Tuning a nanobody against a ribonuclease 3 domain

The target was the double-stranded RNA-binding domain of ribonuclease 3 from Pediococcus pentosaceus. Its site combined a leucine-rich helical surface with neighboring strands and loops bearing positive charges.

Target: DHKSELQELLQKNGDVEIDYELVSEEGPENDLIFTVSVTADHKKLATGTGHSKKVAEQNAANQALQLLRR

Starting nanobody: EVQLVESGGGLVKPGGSLRLSCAASGFLSDFIAMAWFRQAPGKEREFVSAILIGGITMYADSVKGRFTISRDNAKNSLYLQMNSLRAEDTAVYYCAAAEELSGDYDSEENYAYWGQGTLVTVSS

Co-folded model of the target and the binder:
């Protein structure tokens, strides 16, 4: 679970507030693609997309993990 | 206005230690990433180390195990502790900061703010 992994990584050394925000919805009305942003202490880490908000959040978390762990 | 000022450079013998400091005039907590880069004469500026949000630290392979990056938000400062110094560590060291992760943490393009540099010379 990428969201759980991101939380563990960011909060290892103290309090970091993590939020997921819907940025956009695009595409045909019955096949929307959601874009979600993940922030840490109100600073944007990454975005992710998916066919649901939940999938987009997981993909945003995964992108953040890739940027932070490389 | 953000200003980064490095200090602590100097002449040191191989095997010695040196601690670099970078004082920020803005709010250190506003940066998602801070880093040290270095440039030896005649070479490209290269990544040394970064500290990211959440206290996540990264190191170039050439310095891993010898250098330690840290920051102190109360003192609004970034540090680089350099141990076991070698001649190839001779370079001008630059402090850098980013408000966003727009690329890889080891790319100069990720960082919008830069200090003037401090010279480290490792010589017998």
């Amino acid at each position: 679970d990428h969201k759980s992994e991101l939380q563990e990584l960011l909060q290892k050394n103290g309090d970091v507030e993590i939020d997921y925000e819907l940025v956009s919805e695009e595409g045909p009305e019955n096949d929307l693609i959601f874009t979600v942003s993940v922030t840490a202490d109100h600073k944007k880490l990454a975005t992710g997309t998916g066919h649901s908000k939940k999938v987009a959040e997981q993909n945003a978390a995964n992108q953040a993990l890739q940027l932070l762990r490389r | 206005e953000v200003q980064l000022v490095e200090s602590g450079g100097g002449l040191v013998k191989p095997g010695g230690s040196l601690r670099l400091s970078c004082a920020a005039s803005g709010f250190l907590s506003d940066f998602i990433a801070m880093a040290w880069f270095r440039q030896a004469p005649g070479k490209e500026r290269e990544f040394v180390s970064a500290i990211l949000i959440g206290g996540i630290t990264m190191y170039a392979d050439s310095v891993k195990g010898r250098f330690t990056i840290s920051r102190d938000n109360a003192k609004n400062s970034l540090y680089l502790q350099m141990n076991s110094l070698r001649a190839e560590d001779t370079a001008v060291y630059y402090c850098a900061a980013a408000e966003e992760l727009s690329g890889d943490y080891d790319s100069e393009e990720n960082y919008a703010y830069w200090g003037q540099g401090t010279l480290v010379t490792v010589s017998s």

Every structure and outcome here was computed, and none was measured. Numbering runs sequentially along each chain, without an antibody scheme.

At the start, the nanobody's CDR1 loop lay against target Lys43 and Leu45, CDR2 reached Leu9, Asn13, Ala40, Leu68 and Arg69, and CDR3 met Leu67 and Arg70. Each round swapped nanobody residues in the reference, meaning the best design so far.

Round 1 changed glycine 55 to alanine and methionine 58 to histidine, both in CDR2. If tested, the pair was predicted to come out ahead of the reference. Ala55 rested against target Asn13, which glycine had only grazed. His58 stayed against Arg69 and traded packing on Leu68 for a hydrogen bond to its backbone. Either could have helped, and both were carried forward.

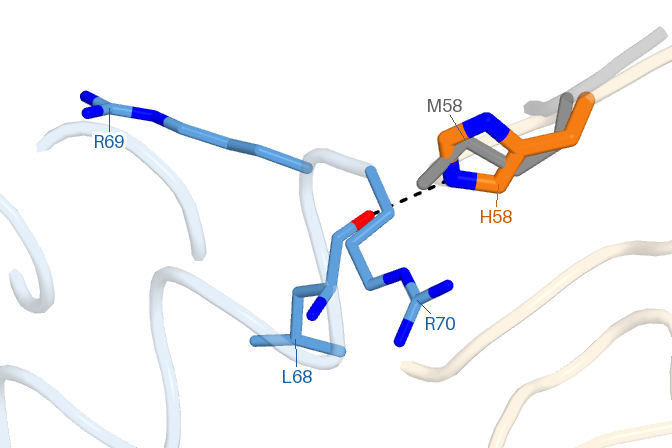
Methionine 58 (gray) to histidine (orange), with target Leu68, Arg69 and Arg70 in blue. The close-ups each come from a single predicted structure, whose polar contacts are dashed; the text goes by what most predictions agree on, which may be fewer bonds.

Round 2 swapped isoleucine 53 to valine in CDR2 and glycine 103 to tyrosine in CDR3. The variant showed poorer predicted binding and was dropped. Val53 kept target Ala40 and added Leu10, while position 103 still only brushed Leu67. These contacts did not explain the loss.

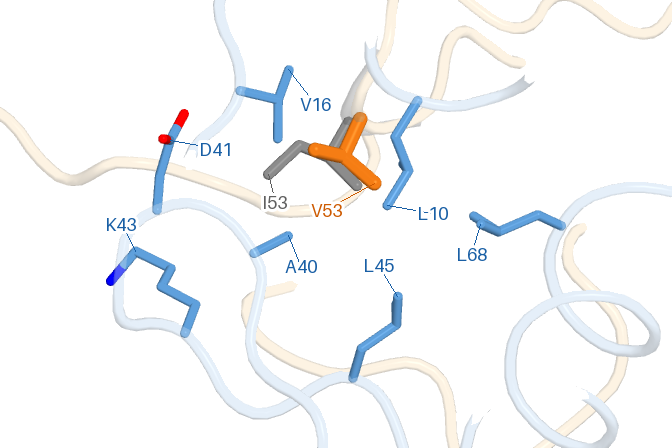
Isoleucine 53 to valine, near target Leu10 and Ala40.

Round 3 changed CDR2's leucine 52 to phenylalanine, alanine 55 to glutamine and histidine 58 to methionine. Against the reference, the computed outcome was a loss. The old residues had touched target Leu68, Asn13 and Arg69, but the variant could not be placed reliably, leaving the cause open.

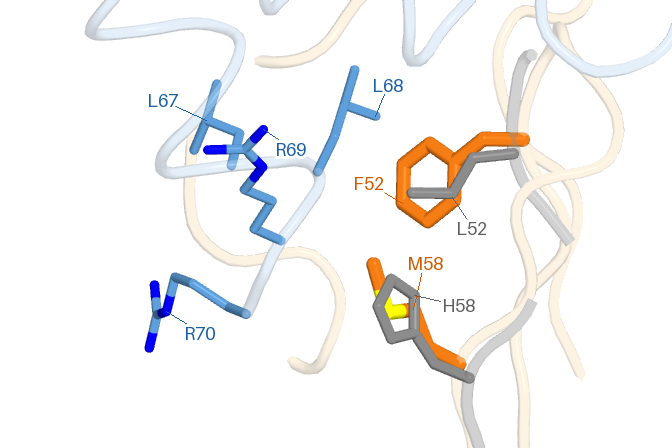
Histidine 58 to methionine and leucine 52 to phenylalanine, beside target Leu67 through Arg70.

Round 4 swapped CDR1's alanine 33 to serine, plus CDR2's isoleucine 56 to glutamate and histidine 58 to tyrosine. Predicted affinity stood far below the reference's, with no dependable structure. Ala33 had lacked a steady contact, whereas Ile56 had leaned on target Leu9 and Leu68, plausibly poor company for a charged side chain.

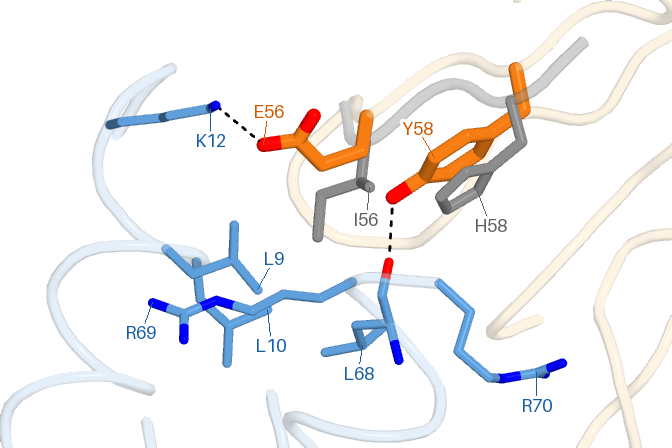
Isoleucine 56 to glutamate and histidine 58 to tyrosine, near target Leu9, Leu68 and Arg69.

Round 5 changed alanine 55 back to glycine and, in CDR3, glycine 103 to tyrosine and aspartate 104 to arginine. Together they seemed to enhance modelled affinity greatly, and the variant became the reference. Gly55 formed a backbone hydrogen bond to target Asn13, while Tyr103 only skimmed Leu67. Arg104 gave up aspartate's salt bridge to Arg70 and lay against Leu67, a contact suited to arginine's long hydrocarbon stem.

Target Arg70 found new partners, packing against the nanobody's His58 and forming a salt bridge with framework Asp61. Nanobody Ser29 also regained a backbone hydrogen bond to target Lys43. This rearrangement may explain the gain, though no single swap could be credited.

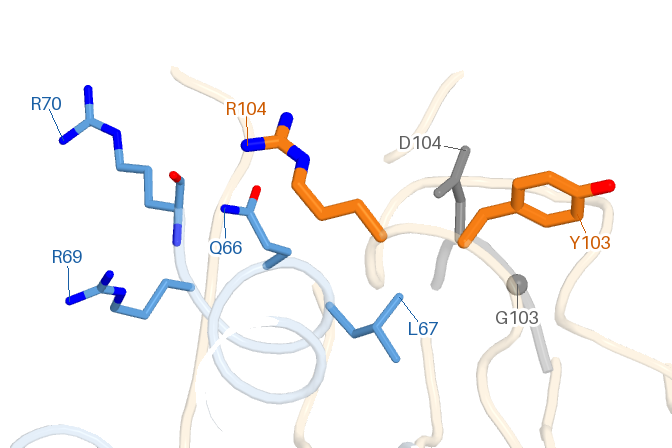
Aspartate 104 to arginine and glycine 103 to tyrosine, near target Leu67 and Arg70.

Round 6 swapped histidine 58 to tyrosine, arginine 104 to aspartate and CDR3's alanine 112 to aspartate. In a test, this variant would be expected to fall far behind the reference. Tyr58 hydrogen-bonded to the backbone of target Leu68 and Arg69, and position 112 still had no steady partner. Asp104 reclaimed Arg70, but the nanobody lost Asp61's salt bridge and Tyr105's backbone bond to Leu67, perhaps a poor trade.

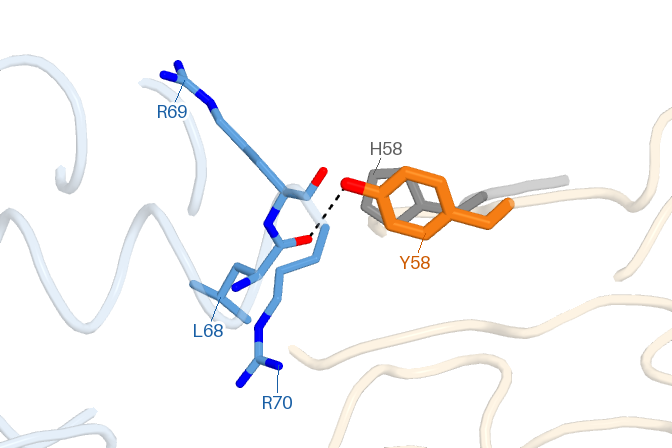
Histidine 58 to tyrosine, beside target Leu68, Arg69 and Arg70.

Round 7 changed isoleucine 56 to asparagine and tyrosine 103 to serine. The variant showed much poorer predicted binding. Asn56 kept target Leu9 and added a hydrogen bond to Lys12, while position 103 remained peripheral. However, Gly55 lost its bond to Asn13, and His58 slipped off Arg69 and Arg70. The new bond apparently could not repay those losses.

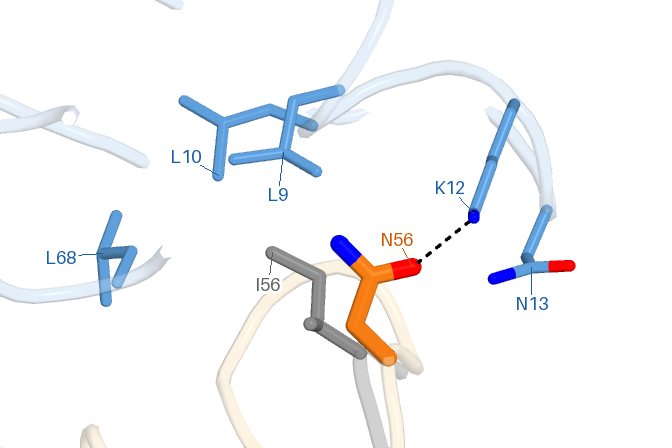
Isoleucine 56 to asparagine, near target Leu9, Lys12 and Asn13.

Round 8 swapped CDR1's isoleucine 32 to phenylalanine, along with isoleucine 56 to arginine and arginine 104 to aspartate. The computed result against the reference was a large loss. The old side chains had rested on target Lys43, Leu9 and Leu67, respectively. Their replacements had no trustworthy placement, though charge beside Leu9 was again a suspect.

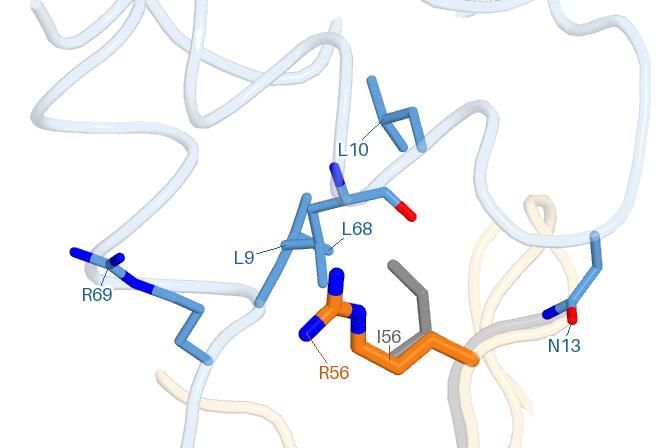
Isoleucine 56 to arginine, overlaid on the reference pose near target Leu9 and Leu68.

Round 9 changed isoleucine 53 to aspartate, tyrosine 103 to phenylalanine and arginine 104 to alanine. Modelled affinity stood far below the reference's, and the geometry was uncertain. Aspartate probably suited target Ala40 less than the nonpolar isoleucine had, and alanine may have been too short to reach Leu67.

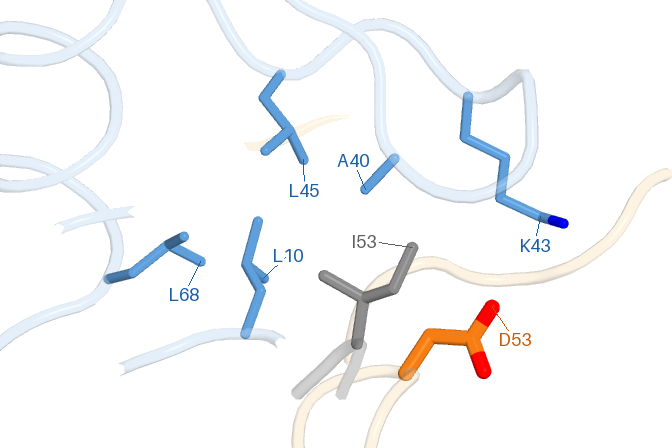
Isoleucine 53 to aspartate, overlaid on the reference pose near target Leu10, Ala40 and Leu45.

Round 10 swapped isoleucine 53 to arginine, isoleucine 56 to valine and arginine 104 to asparagine. The set seemed to diminish predicted affinity sharply. No clear complex emerged, but packing against target Ala40, Leu9 and Leu67 had all been put at risk together.

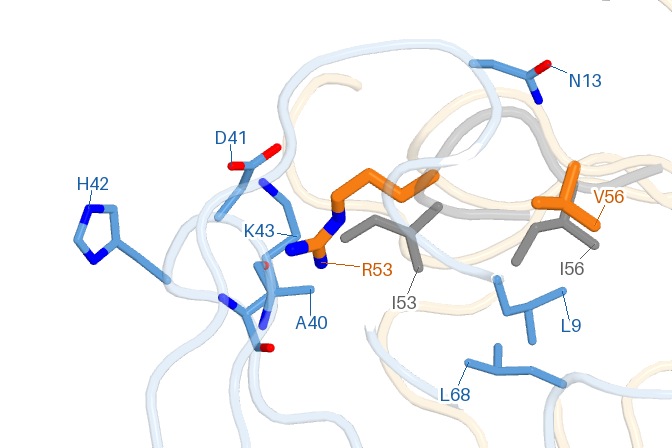
Isoleucine 56 to valine and isoleucine 53 to arginine, overlaid on the reference pose near target Leu9 and Ala40.

Round 11 changed serine 29 to arginine in CDR1 and serine 102 to tyrosine in CDR3. If tested, the pair was predicted to trail far behind the reference. Position 29 lost its backbone bond to target Lys43, and nanobody Ile32 left that lysine too, possibly because arginine and lysine repel. Position 102 hardly reached Leu67 either way.

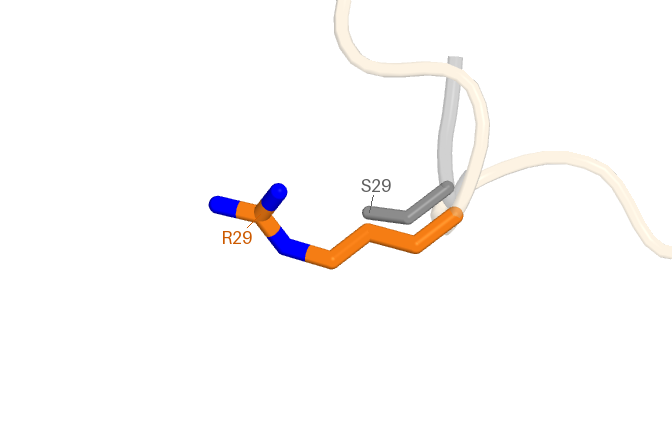
Serine 29 to arginine, with no target residue near enough to draw.

Round 12 swapped isoleucine 56 to arginine, histidine 58 to asparagine and arginine 104 to aspartate. The variant showed much weaker computed binding and no settled orientation. The replaced residues had engaged target Leu9 and the whole stretch from Leu67 to Arg70, so several contacts could have suffered.

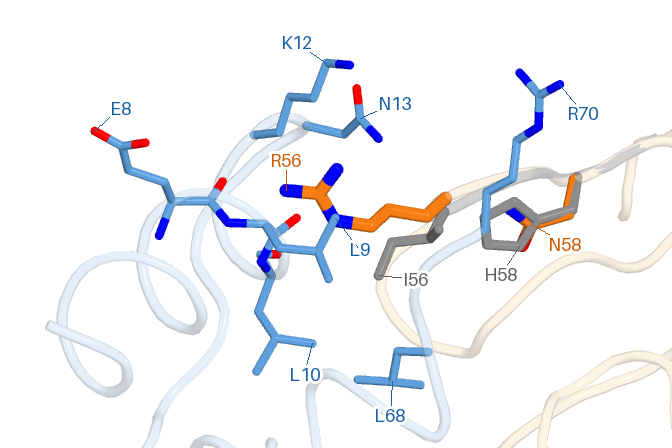
Isoleucine 56 to arginine and histidine 58 to asparagine, overlaid on the reference pose near target Leu9, Leu68 and Arg70.

Round 13 changed serine 29 to arginine, isoleucine 56 to leucine and arginine 104 to glutamine. Relative to the reference, the predicted outcome was a loss. Leu56 kept target Leu9 and added Leu68, while Gln104 left Leu67 for Arg70 and a hydrogen bond to Arg69's backbone. As in round 11, Arg29 came with a lost hold on Lys43, which may have outweighed those additions.

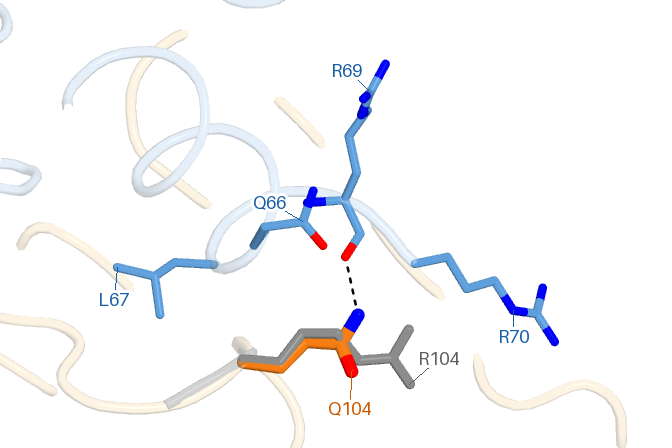
Arginine 104 to glutamine, near target Leu67, Arg69 and Arg70.

Round 14 swapped leucine 101 to glycine and tyrosine 105 to tryptophan, both in CDR3. Expected affinity stood far below the reference's. Leu101 had covered target Leu67, while Tyr105 had bonded to its backbone and lain along Leu68, Arg69 and Arg70. The new arrangement was unresolved, but removing one side chain and enlarging the other plausibly spoiled that fit.

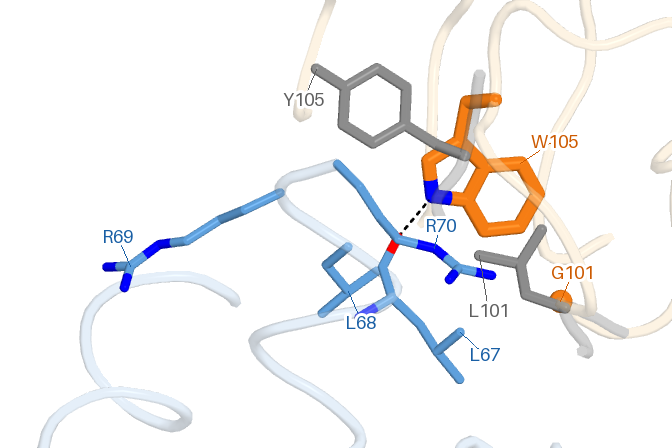
Tyrosine 105 to tryptophan and leucine 101 to glycine, beside target Leu67 through Arg70.

Round 15 changed isoleucine 56 to arginine and tyrosine 103 to serine. The pair seemed to cut modelled affinity severely and gave no reliable structure. Since Tyr103 had scarcely touched the target, replacing the nonpolar partner of Leu9 was the likelier cause.

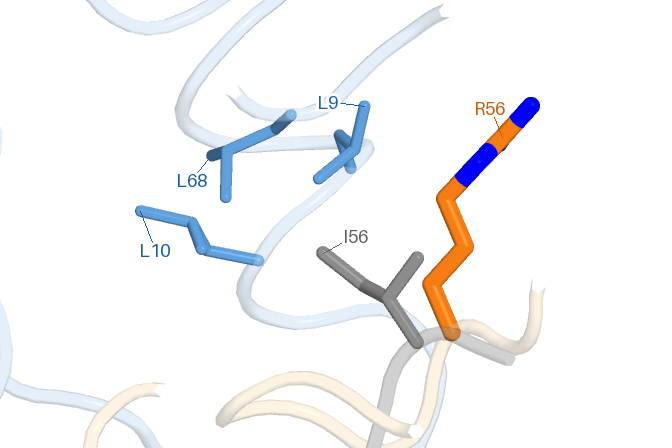
Isoleucine 56 to arginine, near target Leu9, Leu10 and Leu68.

Round 16 swapped isoleucine 32 to tyrosine and tyrosine 105 to aspartate. In a test, the variant would be expected to land far behind the reference. Its contacts were uncertain. Tyrosine may have crowded target Lys43, and aspartate, despite the nearby arginines, lacked the broad ring that had spanned Leu68 through Arg70.

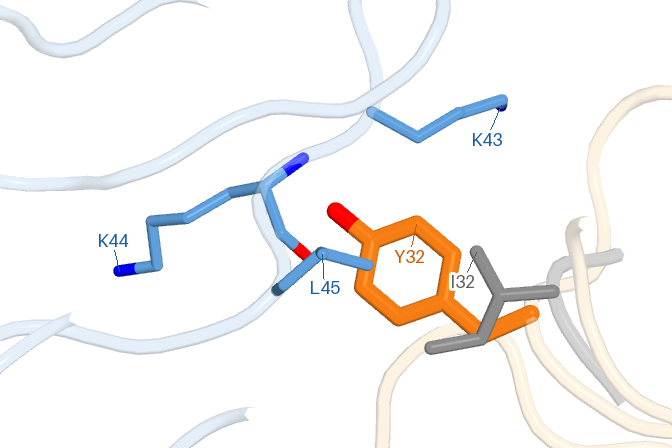
Isoleucine 32 to tyrosine, beside target Lys43, Lys44 and Leu45.

Round 17 changed isoleucine 32 to valine, leucine 52 to serine and histidine 58 to tryptophan. The variant showed far poorer predicted binding and could not be positioned with confidence. Smaller residues may have loosened packing on target Lys43 and Leu68, while tryptophan may have outgrown histidine's niche.

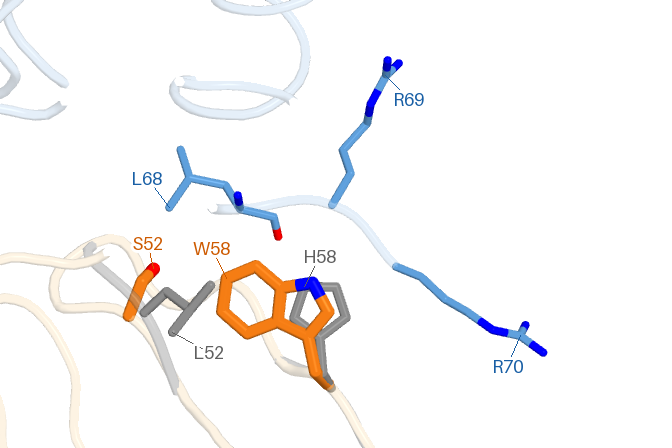
Histidine 58 to tryptophan and leucine 52 to serine, overlaid on the reference pose near target Leu68, Arg69 and Arg70.

The best design came from round 5, with a confidently modelled interface and far better predicted binding than the start. It retained methionine 58 to histidine, glycine 103 to tyrosine and aspartate 104 to arginine.

Final nanobody: EVQLVESGGGLVKPGGSLRLSCAASGFLSDFIAMAWFRQAPGKEREFVSAILIGGITHYADSVKGRFTISRDNAKNSLYLQMNSLRAEDTAVYYCAAAEELSYRYDSEENYAYWGQGTLVTVSS

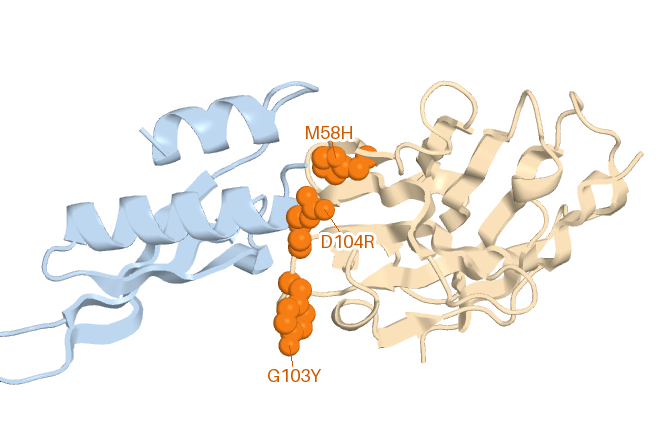
The final complex, with the target pale blue, the nanobody pale orange and side chains that differ from the start as orange spheres.

The predictions favored a nonpolar center, with nanobody Leu52, Ile53, Ile56 and Leu101 meeting target Leu68, Ala40, Leu9 and Leu67, respectively. Around it, Gly54 and Gly55 offered backbone hydrogen bonds to target Asn13, while small Ser29 and aliphatic Ile32 held Lys43. The target's Leu67 to Arg70 stretch was best served by a hydrogen-bonding His58, an aromatic Tyr105 and a long Arg104, with acidic Asp61 pairing with Arg70. Tyr103 had no clear contact role.

The predictions disfavored charge at nanobody positions 53 and 56, arginine at 29, a return to aspartate at 104, and shrinking Leu52, Leu101 or Tyr105. Because swaps always came in groups, each warning remained an inference. Across the rounds, an added hydrogen bond or salt bridge was not enough when the surrounding contacts gave way.